The target is the AMP-binding enzyme C-terminal domain-containing protein from Halalkalibacillus.

Target sequence: MMQQYGNEVDPYQLELLLSQHSKIKEAKVVNIPDPQSGEIIIAWVIRESSDLSEAEVLHYCREEVSSSEVPQAVYFTEEFPMTASGKIQKVKLRDDAIKRYSK

Starting minibinder: PIRYPRFLRRMSRRELIRLFRKLVRQLRRRAGSAEAYRYLDINLDRASPEELRDYIYQVQRHLREADDDDDDDDQ

Predicted starting complex, target first:
């Protein structure tokens, strides 16, 4: 379980919801620190369609989950970082999200 | 008690099959065709919605094992 604004969020349920979207090829959810609320949720998305925007993904989430479960931001990538054995390195996704969000 | 989120419980059989196939494609990309082959034997056309949701969670658990999270049991 991850935290957002003090609420528990199941990242795997959110990843399933995102994966169901026809324009999303794959999604990974990470939590990062936030000075005001402790932790927030960031979604990393590999797009199936290049015209998919952050606003569209957030709107889709708002229609399907409670406001406490909606990611604070959505970032796009063409691939996820992996180890030599093919494991997705969520630590690297989290670190990149921290750099992007803190701006 | 019910484990599935609302959106998954509301999905039609066709939507559940589509999601399952998408997850298997994700697994093939990360872990190779050999790891995905066990899911190709499933007769999706005869599976109930509850069975399909269970298959979805099985593939997701398999994909989850491919995540390198900071809470590693191997420590």
């Amino acid at each position: 379980m991850m935290q957002q604004y003090g609420n528990e969020v199941d990242p795997y349920q959110l990843e399933l919801l995102l994966s169901q979207h026809s324009k999303i090829k794959e999604a990974k959810v990470v939590n990062i620190p936030d000075p005001q609320s402790g932790e927030i949720i960031i979604a990393w998305v590999i797009r199936e369609s290049s015209d998919l925007s952050e606003a569209e993904v957030l709107h889709y989430c708002r229609e399907e989950v409670s406001s406490s479960e909606v990611p604070q931001a959505v970032y796009f990538t063409e691939e996820f970082p992996m180890t030599a054995s093919g494991k997705i390195q969520k630590v690297k996704l989290r670190d990149d999200a921290i750099k992007r969000y803190s701006k | 008690p019910i484990r599935y989120p609302r959106f998954l419980r509301r999905m039609s059989r066709r939507e559940l099959i589509r999601l399952f196939r998408k997850l298997v494609r994700q697994l093939r990309r990360r872990a190779g065709s050999a790891e995905a082959y066990r899911y190709l034997d499933i007769n999706l056309d005869r599976a109930s919605p509850e069975e399909l949701r269970d298959y979805i969670y099985q593939v997701q658990r398999h994909l989850r094992e491919a995540d390198d999270d900071d809470d590693d049991d191997d420590q």

Every structure and binding effect described here is computed, and none has been measured.

Q: With the starting binder as the template (the best design so far), what does M11->E/R29->D do?

A: This mutant is expected to be a weaker binder. Loop residue E11 still lies against target Q20 and adds a hydrogen bond to it. On helix 2, however, R29 touches target K25 and forms a salt bridge with target E26, while the shorter, acidic D29 holds neither. That loss may outweigh the new bond. The template stays.

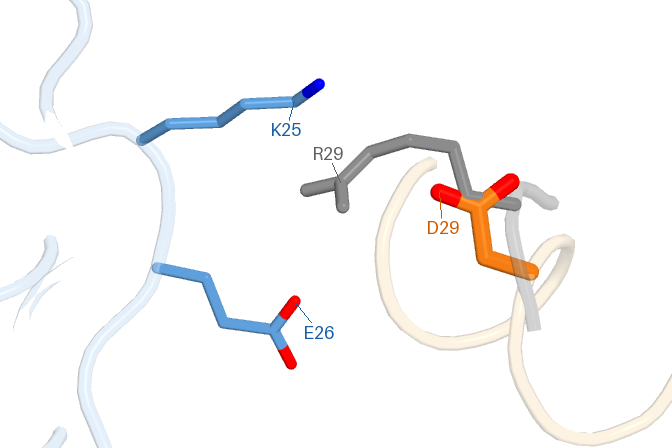
R29->D beside target K25 and E26, with the old side chain gray, the new one orange and target residues blue. In every panel, a dashed line is a polar contact in that particular model; the text follows the consensus of the predictions, so the two can differ.

Q: What happens with K22->F/A66->Q/D67->Y?

A: The modelled interface deteriorates sharply, and no reliable pose emerges. In the template, K22 on helix 2 hydrogen-bonds to the backbone of target S19, H21 and I24, which a phenyl ring cannot do. On helix 4, A66 grazes target K87 and I88, and D67 pairs with target K28, a salt bridge unavailable to tyrosine. Either polar loss could matter.

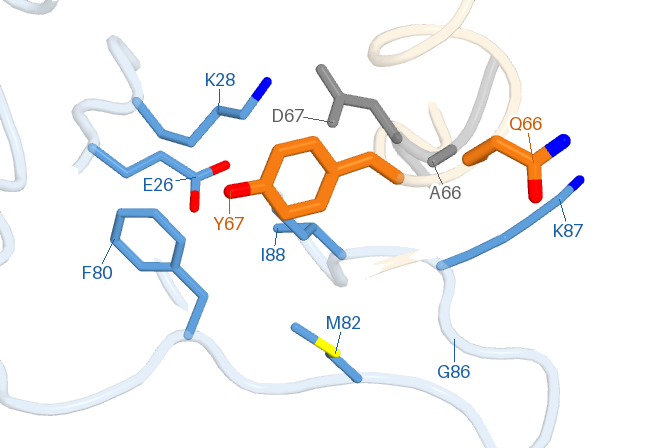
D67->Y and A66->Q, laid onto the template's pose, near target E26, K28, K87 and I88.

Q: How does Q26->R/Q60->H fare?

A: Predicted binding weakens. R26 on helix 2 keeps the glutamine's hydrogen bonds to target S19 and the K25 backbone. H60 on helix 4 rests on target Y12 and L16 but gives up the hydrogen bond to the Y12 backbone. Binder R29 also loses its salt bridge to target E26, so there is more than one plausible cause.

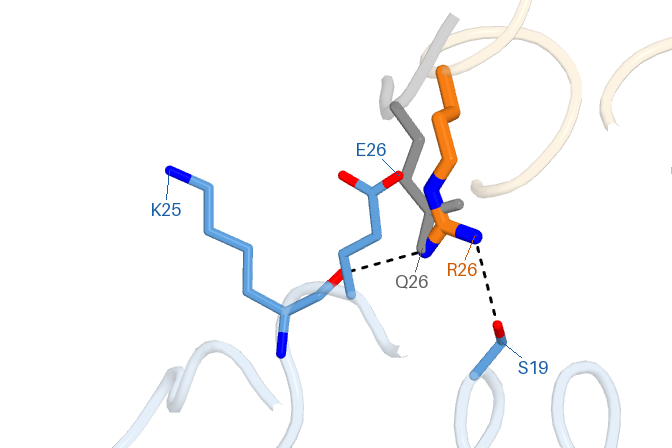
Q26->R with target S19, K25 and E26.

Q: And Q60->H/D68->E?

A: A weaker binder is expected. H60 again lacks the bond to the backbone of target Y12. In the binder's tail, D68 makes a backbone-to-backbone hydrogen bond with target I88, whereas E68 only brushes target K87 and K90. Histidine at 60 is common to this mutant and the previous one, which makes it a suspect, though it is never tested alone.

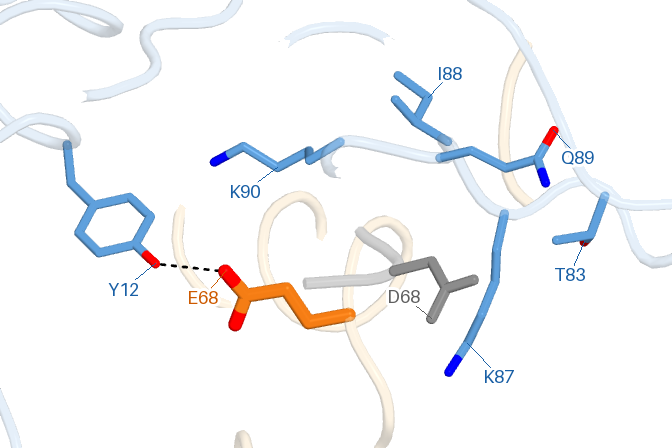
D68->E near target Y12, K87, I88 and K90.

Q: What follows from L8->I/M11->F/K22->Y?

A: The modelled interface becomes far worse, with no trustworthy placement of the binder. In the template, L8 on helix 1 hardly meets target L16, and M11 leans on target Q20. K22 is the most connected of the three. Its flexible chain delivers an amino group to the target backbone around H21, which a rigid aromatic ring probably cannot imitate.

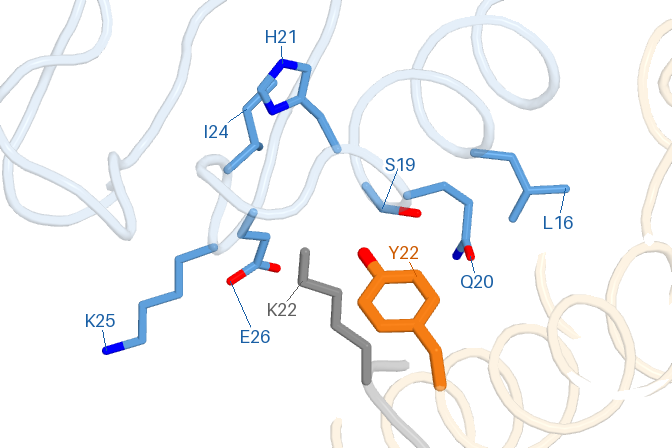
K22->Y near target S19, H21, I24 and K25.

Q: What about L19->F/L23->A, both on helix 2?

A: This mutant is expected to bind much more weakly. Both template leucines sit against target L16, an exposed hydrophobic residue on a helix. F19 keeps target L16 and Q20 but loses S19, and the small A23 scarcely reaches L16. Binder Y57 also leaves target L16 and hydrogen-bonds to Q13. The likely cost is a poorer nonpolar fit around the target leucine.

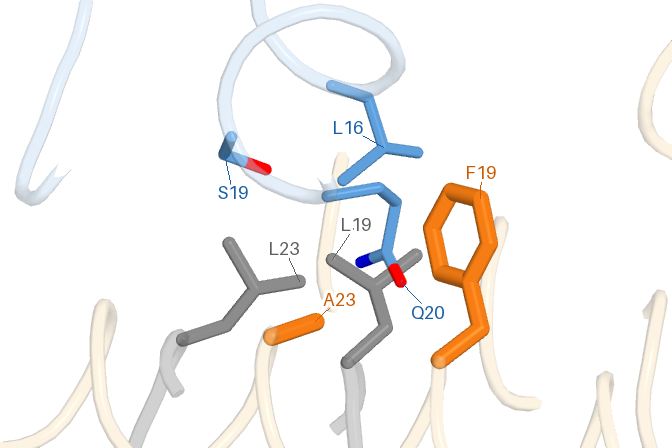
L19->F and L23->A with target L16, S19 and Q20.

Q: How does L19->Y/L23->Q/R30->N compare with the template?

A: Predicted binding falls steeply, and the pose is too uncertain to read. Polar groups replace the leucines that cover target L16, and burying such groups without partners is costly. Asparagine at 30 also cannot reproduce the arginine's salt bridge with target E26. These explanations cannot be separated here.

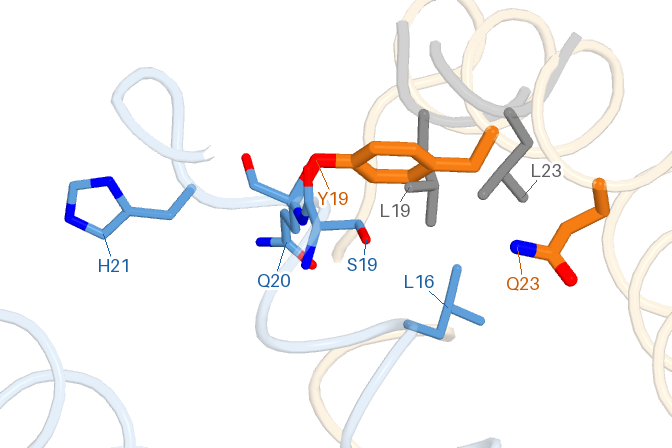
L19->Y and L23->Q near target L16, S19, Q20 and H21.

Q: What does Q26->R/I42->Q bring?

A: The modelled interface improves, and this mutant becomes the template. R26 keeps its hydrogen bonds to target S19 and the K25 backbone, and now forms a salt bridge with target E26 as binder R29 lets go of it. The backbones of binder E65 and D67 gain hydrogen bonds to target K87 and I88. Position 42, on helix 3, has no lasting target contact before or after. The new charge pair is an appealing explanation, but R26 does not form it in the mutant with H60, so its companions seem to matter.

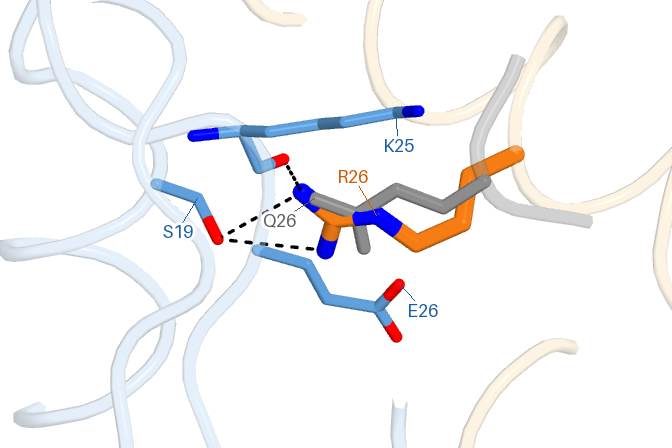
Q26->R beside target S19, K25 and E26.

Q: On this template, what is the effect of R29->E/Q60->W/H62->R?

A: Expected binding is about the same, so the template stays. R29 by now only skims target K25, leaving little for E29 to lose, and position 62 stays clear of the target. W60 preserves the hydrogen bond to the backbone of target Y12, and its broad ring covers target Y12, L16 and, newly, E15. Binder L19 slips off target S19, which may offset the gain.

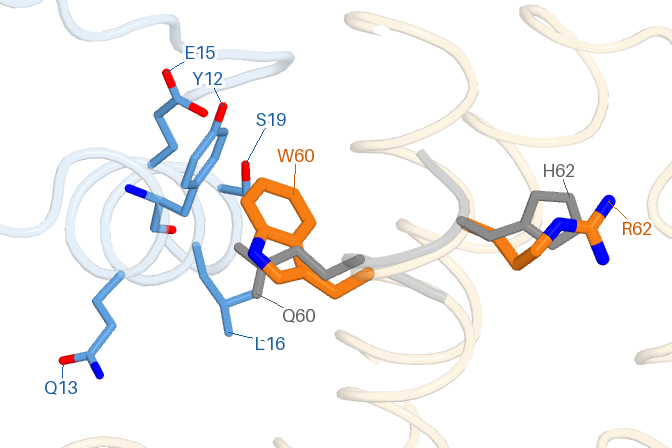
Q60->W and H62->R with target Y12, E15 and L16.

Q: What if the pair is Q60->W/D68->E?

A: The modelled interface holds roughly level, and the template is kept. W60 again bonds to the backbone of target Y12, and lies on E15 and L16. In this template D68 has salt bridges with target K28 and K90, which E68 trades for packing and a hydrogen bond with target Y12. Tryptophan seems tolerated at 60, perhaps because it retains the backbone bond that histidine loses.

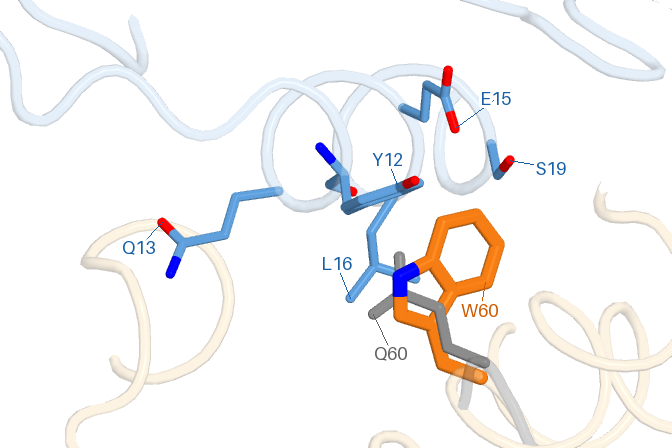
Q60->W near target Y12, E15 and L16.

Q: What comes of A31->G/R53->M?

A: Weaker binding is predicted. Neither position, on helices 2 and 4 respectively, touches the target steadily before or after. Elsewhere, binder E65 loses its backbone hydrogen bond to target K87, while R30 gains contact with target I88. Glycine tends to loosen a helix, so the effect may be indirect; the contacts do not settle it.

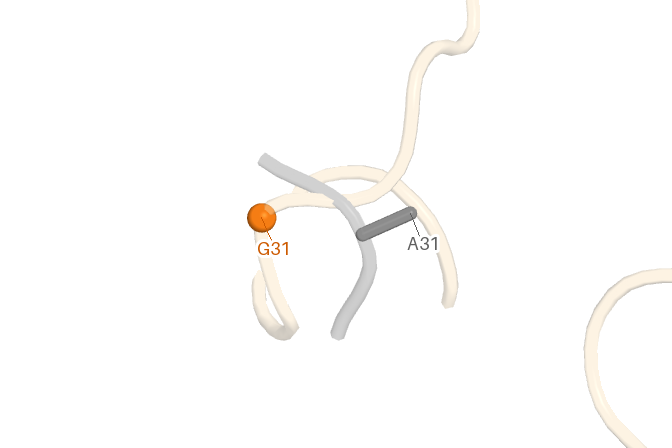
A31->G, with no target residue close enough to be drawn.

Q: Where does L19->Y/L23->H/D68->E lead?

A: The modelled interface deteriorates badly and has no dependable pose. Template L19 lies across target L16, S19 and Q20, with L23 at the edge of that patch and D68 paired with target K28 and K90. E68 appears earlier in a mutant that holds level, so suspicion falls on the leucines. Bulkier, more polar rings probably suit this patch poorly.

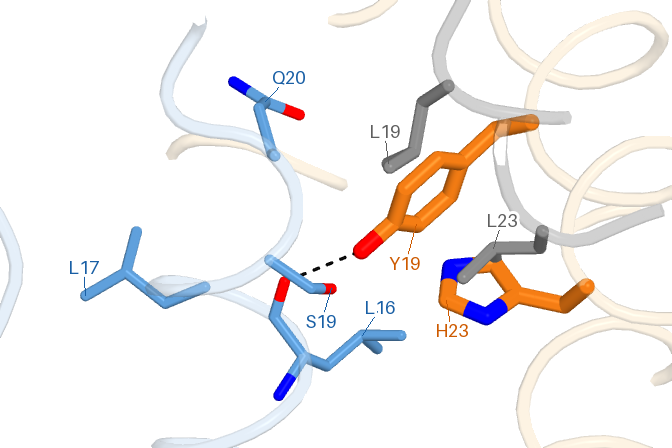
L19->Y and L23->H near target L16, L17, S19 and Q20.

Q: What is the result of R29->E/Q60->W/A66->V?

A: This mutant is expected to be a stronger binder, and it takes over as the template. E29 stays off the target, and W60 spans target Y12, E15 and L16 with its backbone bond intact. Where A66 only grazes target G86 and K87, V66 makes a backbone hydrogen bond to K87. Binder D68 also settles against target Y12 and hydrogen-bonds to it. The same E29 and W60 give no net gain alongside H62->R, which points to V66 or to leaving H62 in place. Valine's side chain cannot hydrogen-bond, so any help probably comes from how it positions the end of helix 4.

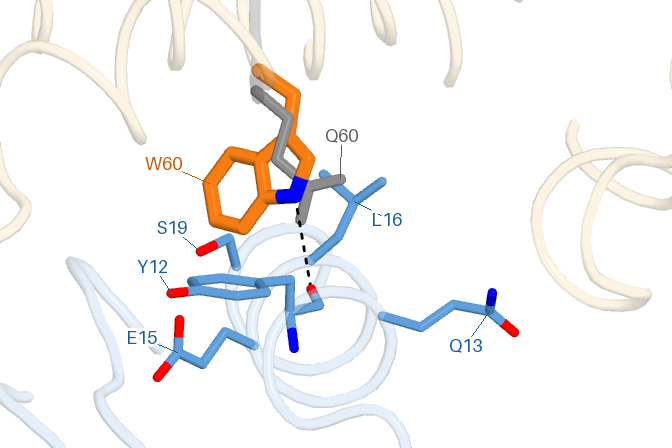
Q60->W against target Y12, E15 and L16.

Q: How does this template respond to S33->P/L63->V?

A: Its modelled interface worsens. Neither loop position 33 nor helix 4 position 63 has a stable target contact, yet binder R26 loses its hydrogen bonds to target S19 and K25, and R30 exchanges its salt bridge with target E26 for a bond to the G86 backbone. Proline restricts the backbone and valine is a poorer helix former than leucine, so either might displace the arginines from a distance.

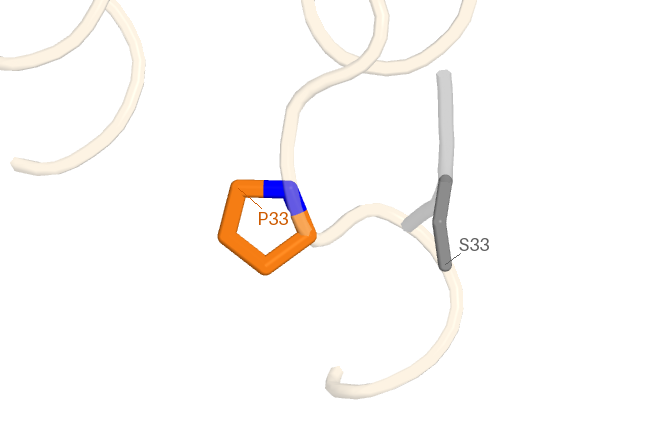
S33->P, with the old binder laid onto the new pose and no target residue near enough to draw.

Q: What does F7->A/D68->P/D69->W do?

A: A weaker binder is predicted, in a shifted pose. F7 on helix 1 covers target L16 and L17, whereas A7 offers only a backbone hydrogen bond to target E64. P68 loses the hold on target Y12, although W69 finds target M2, P11 and K90. Binder L19 and I56 also come away from target L16. New contacts at the tail apparently fail to repay the uncovering of that leucine.

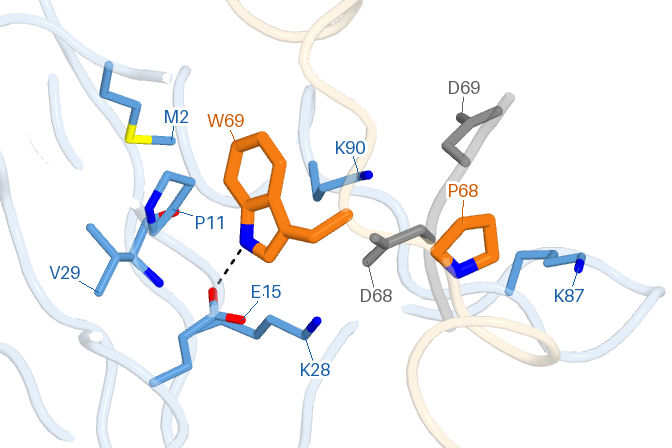
D69->W and D68->P near target M2, P11, K87 and K90, with the old binder laid onto the new pose.

Q: And I17->V/Y57->L/D68->E?

A: Expected binding declines. Position 17 on helix 2 makes no steady target contact. Y57 on helix 4 presses on target L16, which the smaller L57 barely reaches. E68 keeps target Y12 and adds a salt bridge with K90, but also approaches the like charge of target E15. Thinner packing or that repulsion could be responsible.

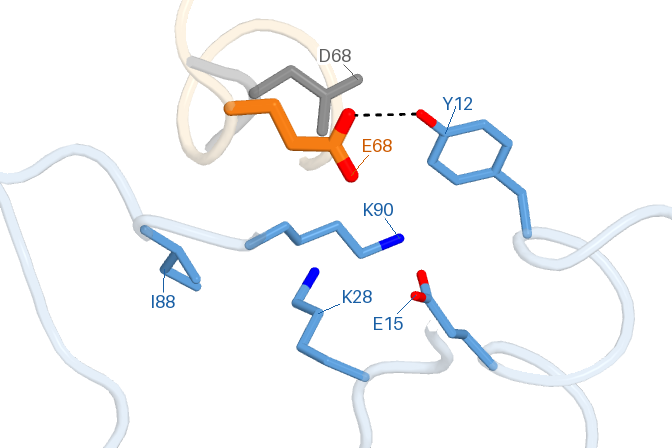
D68->E among target Y12, E15, K28 and K90.

Q: What happens with P5->L/K22->L/V66->D?

A: The modelled interface deteriorates severely, and the pose moves. Loop residue L5 keeps target Q13 and adds V65, but L22 has none of the lysine's hydrogen bonds to the target backbone, and D66 loses the bond to target K87. Binder M11 and L19 both leave target Q20, and L19 leaves L16 too. Every mutant lacking K22 fares far worse, which suggests an anchoring role, although other mutations always accompany its loss.

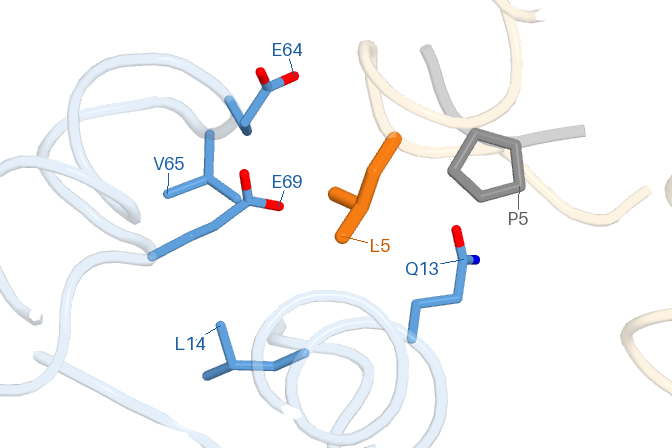
P5->L near target Q13, E64 and V65.

Q: What about P5->L/F7->A?

A: This mutant is expected to be a much weaker binder. L5 extends from target Q13 onto L16 and L17, the surface that F7 covers in the template, while A7 hardly touches target L17 and E64. Leucine reaching in from the loop seems a poor substitute for the phenyl ring, and losing proline may also loosen that loop. The template stays.

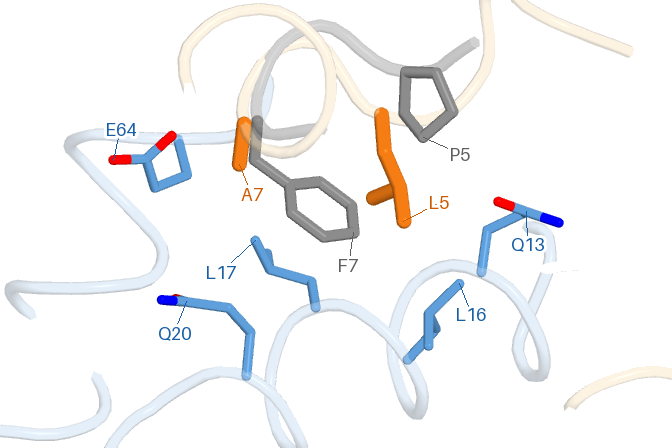
F7->A and P5->L with target Q13, L16, L17 and E64.

The best design overall carries Q26->R/R29->E/I42->Q/Q60->W/A66->V. It is predicted to bind far better than the starting binder, with a confidently modelled interface.

Final sequence: PIRYPRFLRRMSRRELIRLFRKLVRRLRERAGSAEAYRYLDQNLDRASPEELRDYIYQVWRHLREVDDDDDDDDQ

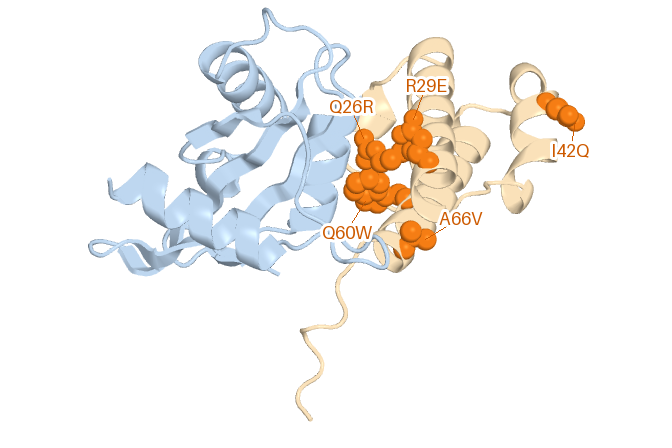
The whole final complex, with the target pale blue, the binder pale orange and side chains that differ from the start as orange spheres.

The predictions favor a binder that surrounds target L16 with nonpolar side chains: F7, L19, I56 and Y57, with L23 kept nearby. They favor lysine at 22 to bond with the backbone of target S19, H21 and I24, and arginines at 26 and 30 to pair with target E26. Position 60 appears to need a side chain that can both pack and hydrogen-bond to the backbone of target Y12, as glutamine and tryptophan do. Beyond it, the favored design lays the backbone of E65, V66 and D67 along target K87 and I88, with D67 facing target K28.

The predictions disfavor mutants that replace K22, shrink F7 or Y57, swap out the leucines at 19 and 23, or put histidine at 60. They also suggest caution with glycine or proline around the end of helix 2, even away from the target. Because the mutations come in groups, these preferences remain inferences from recurring patterns.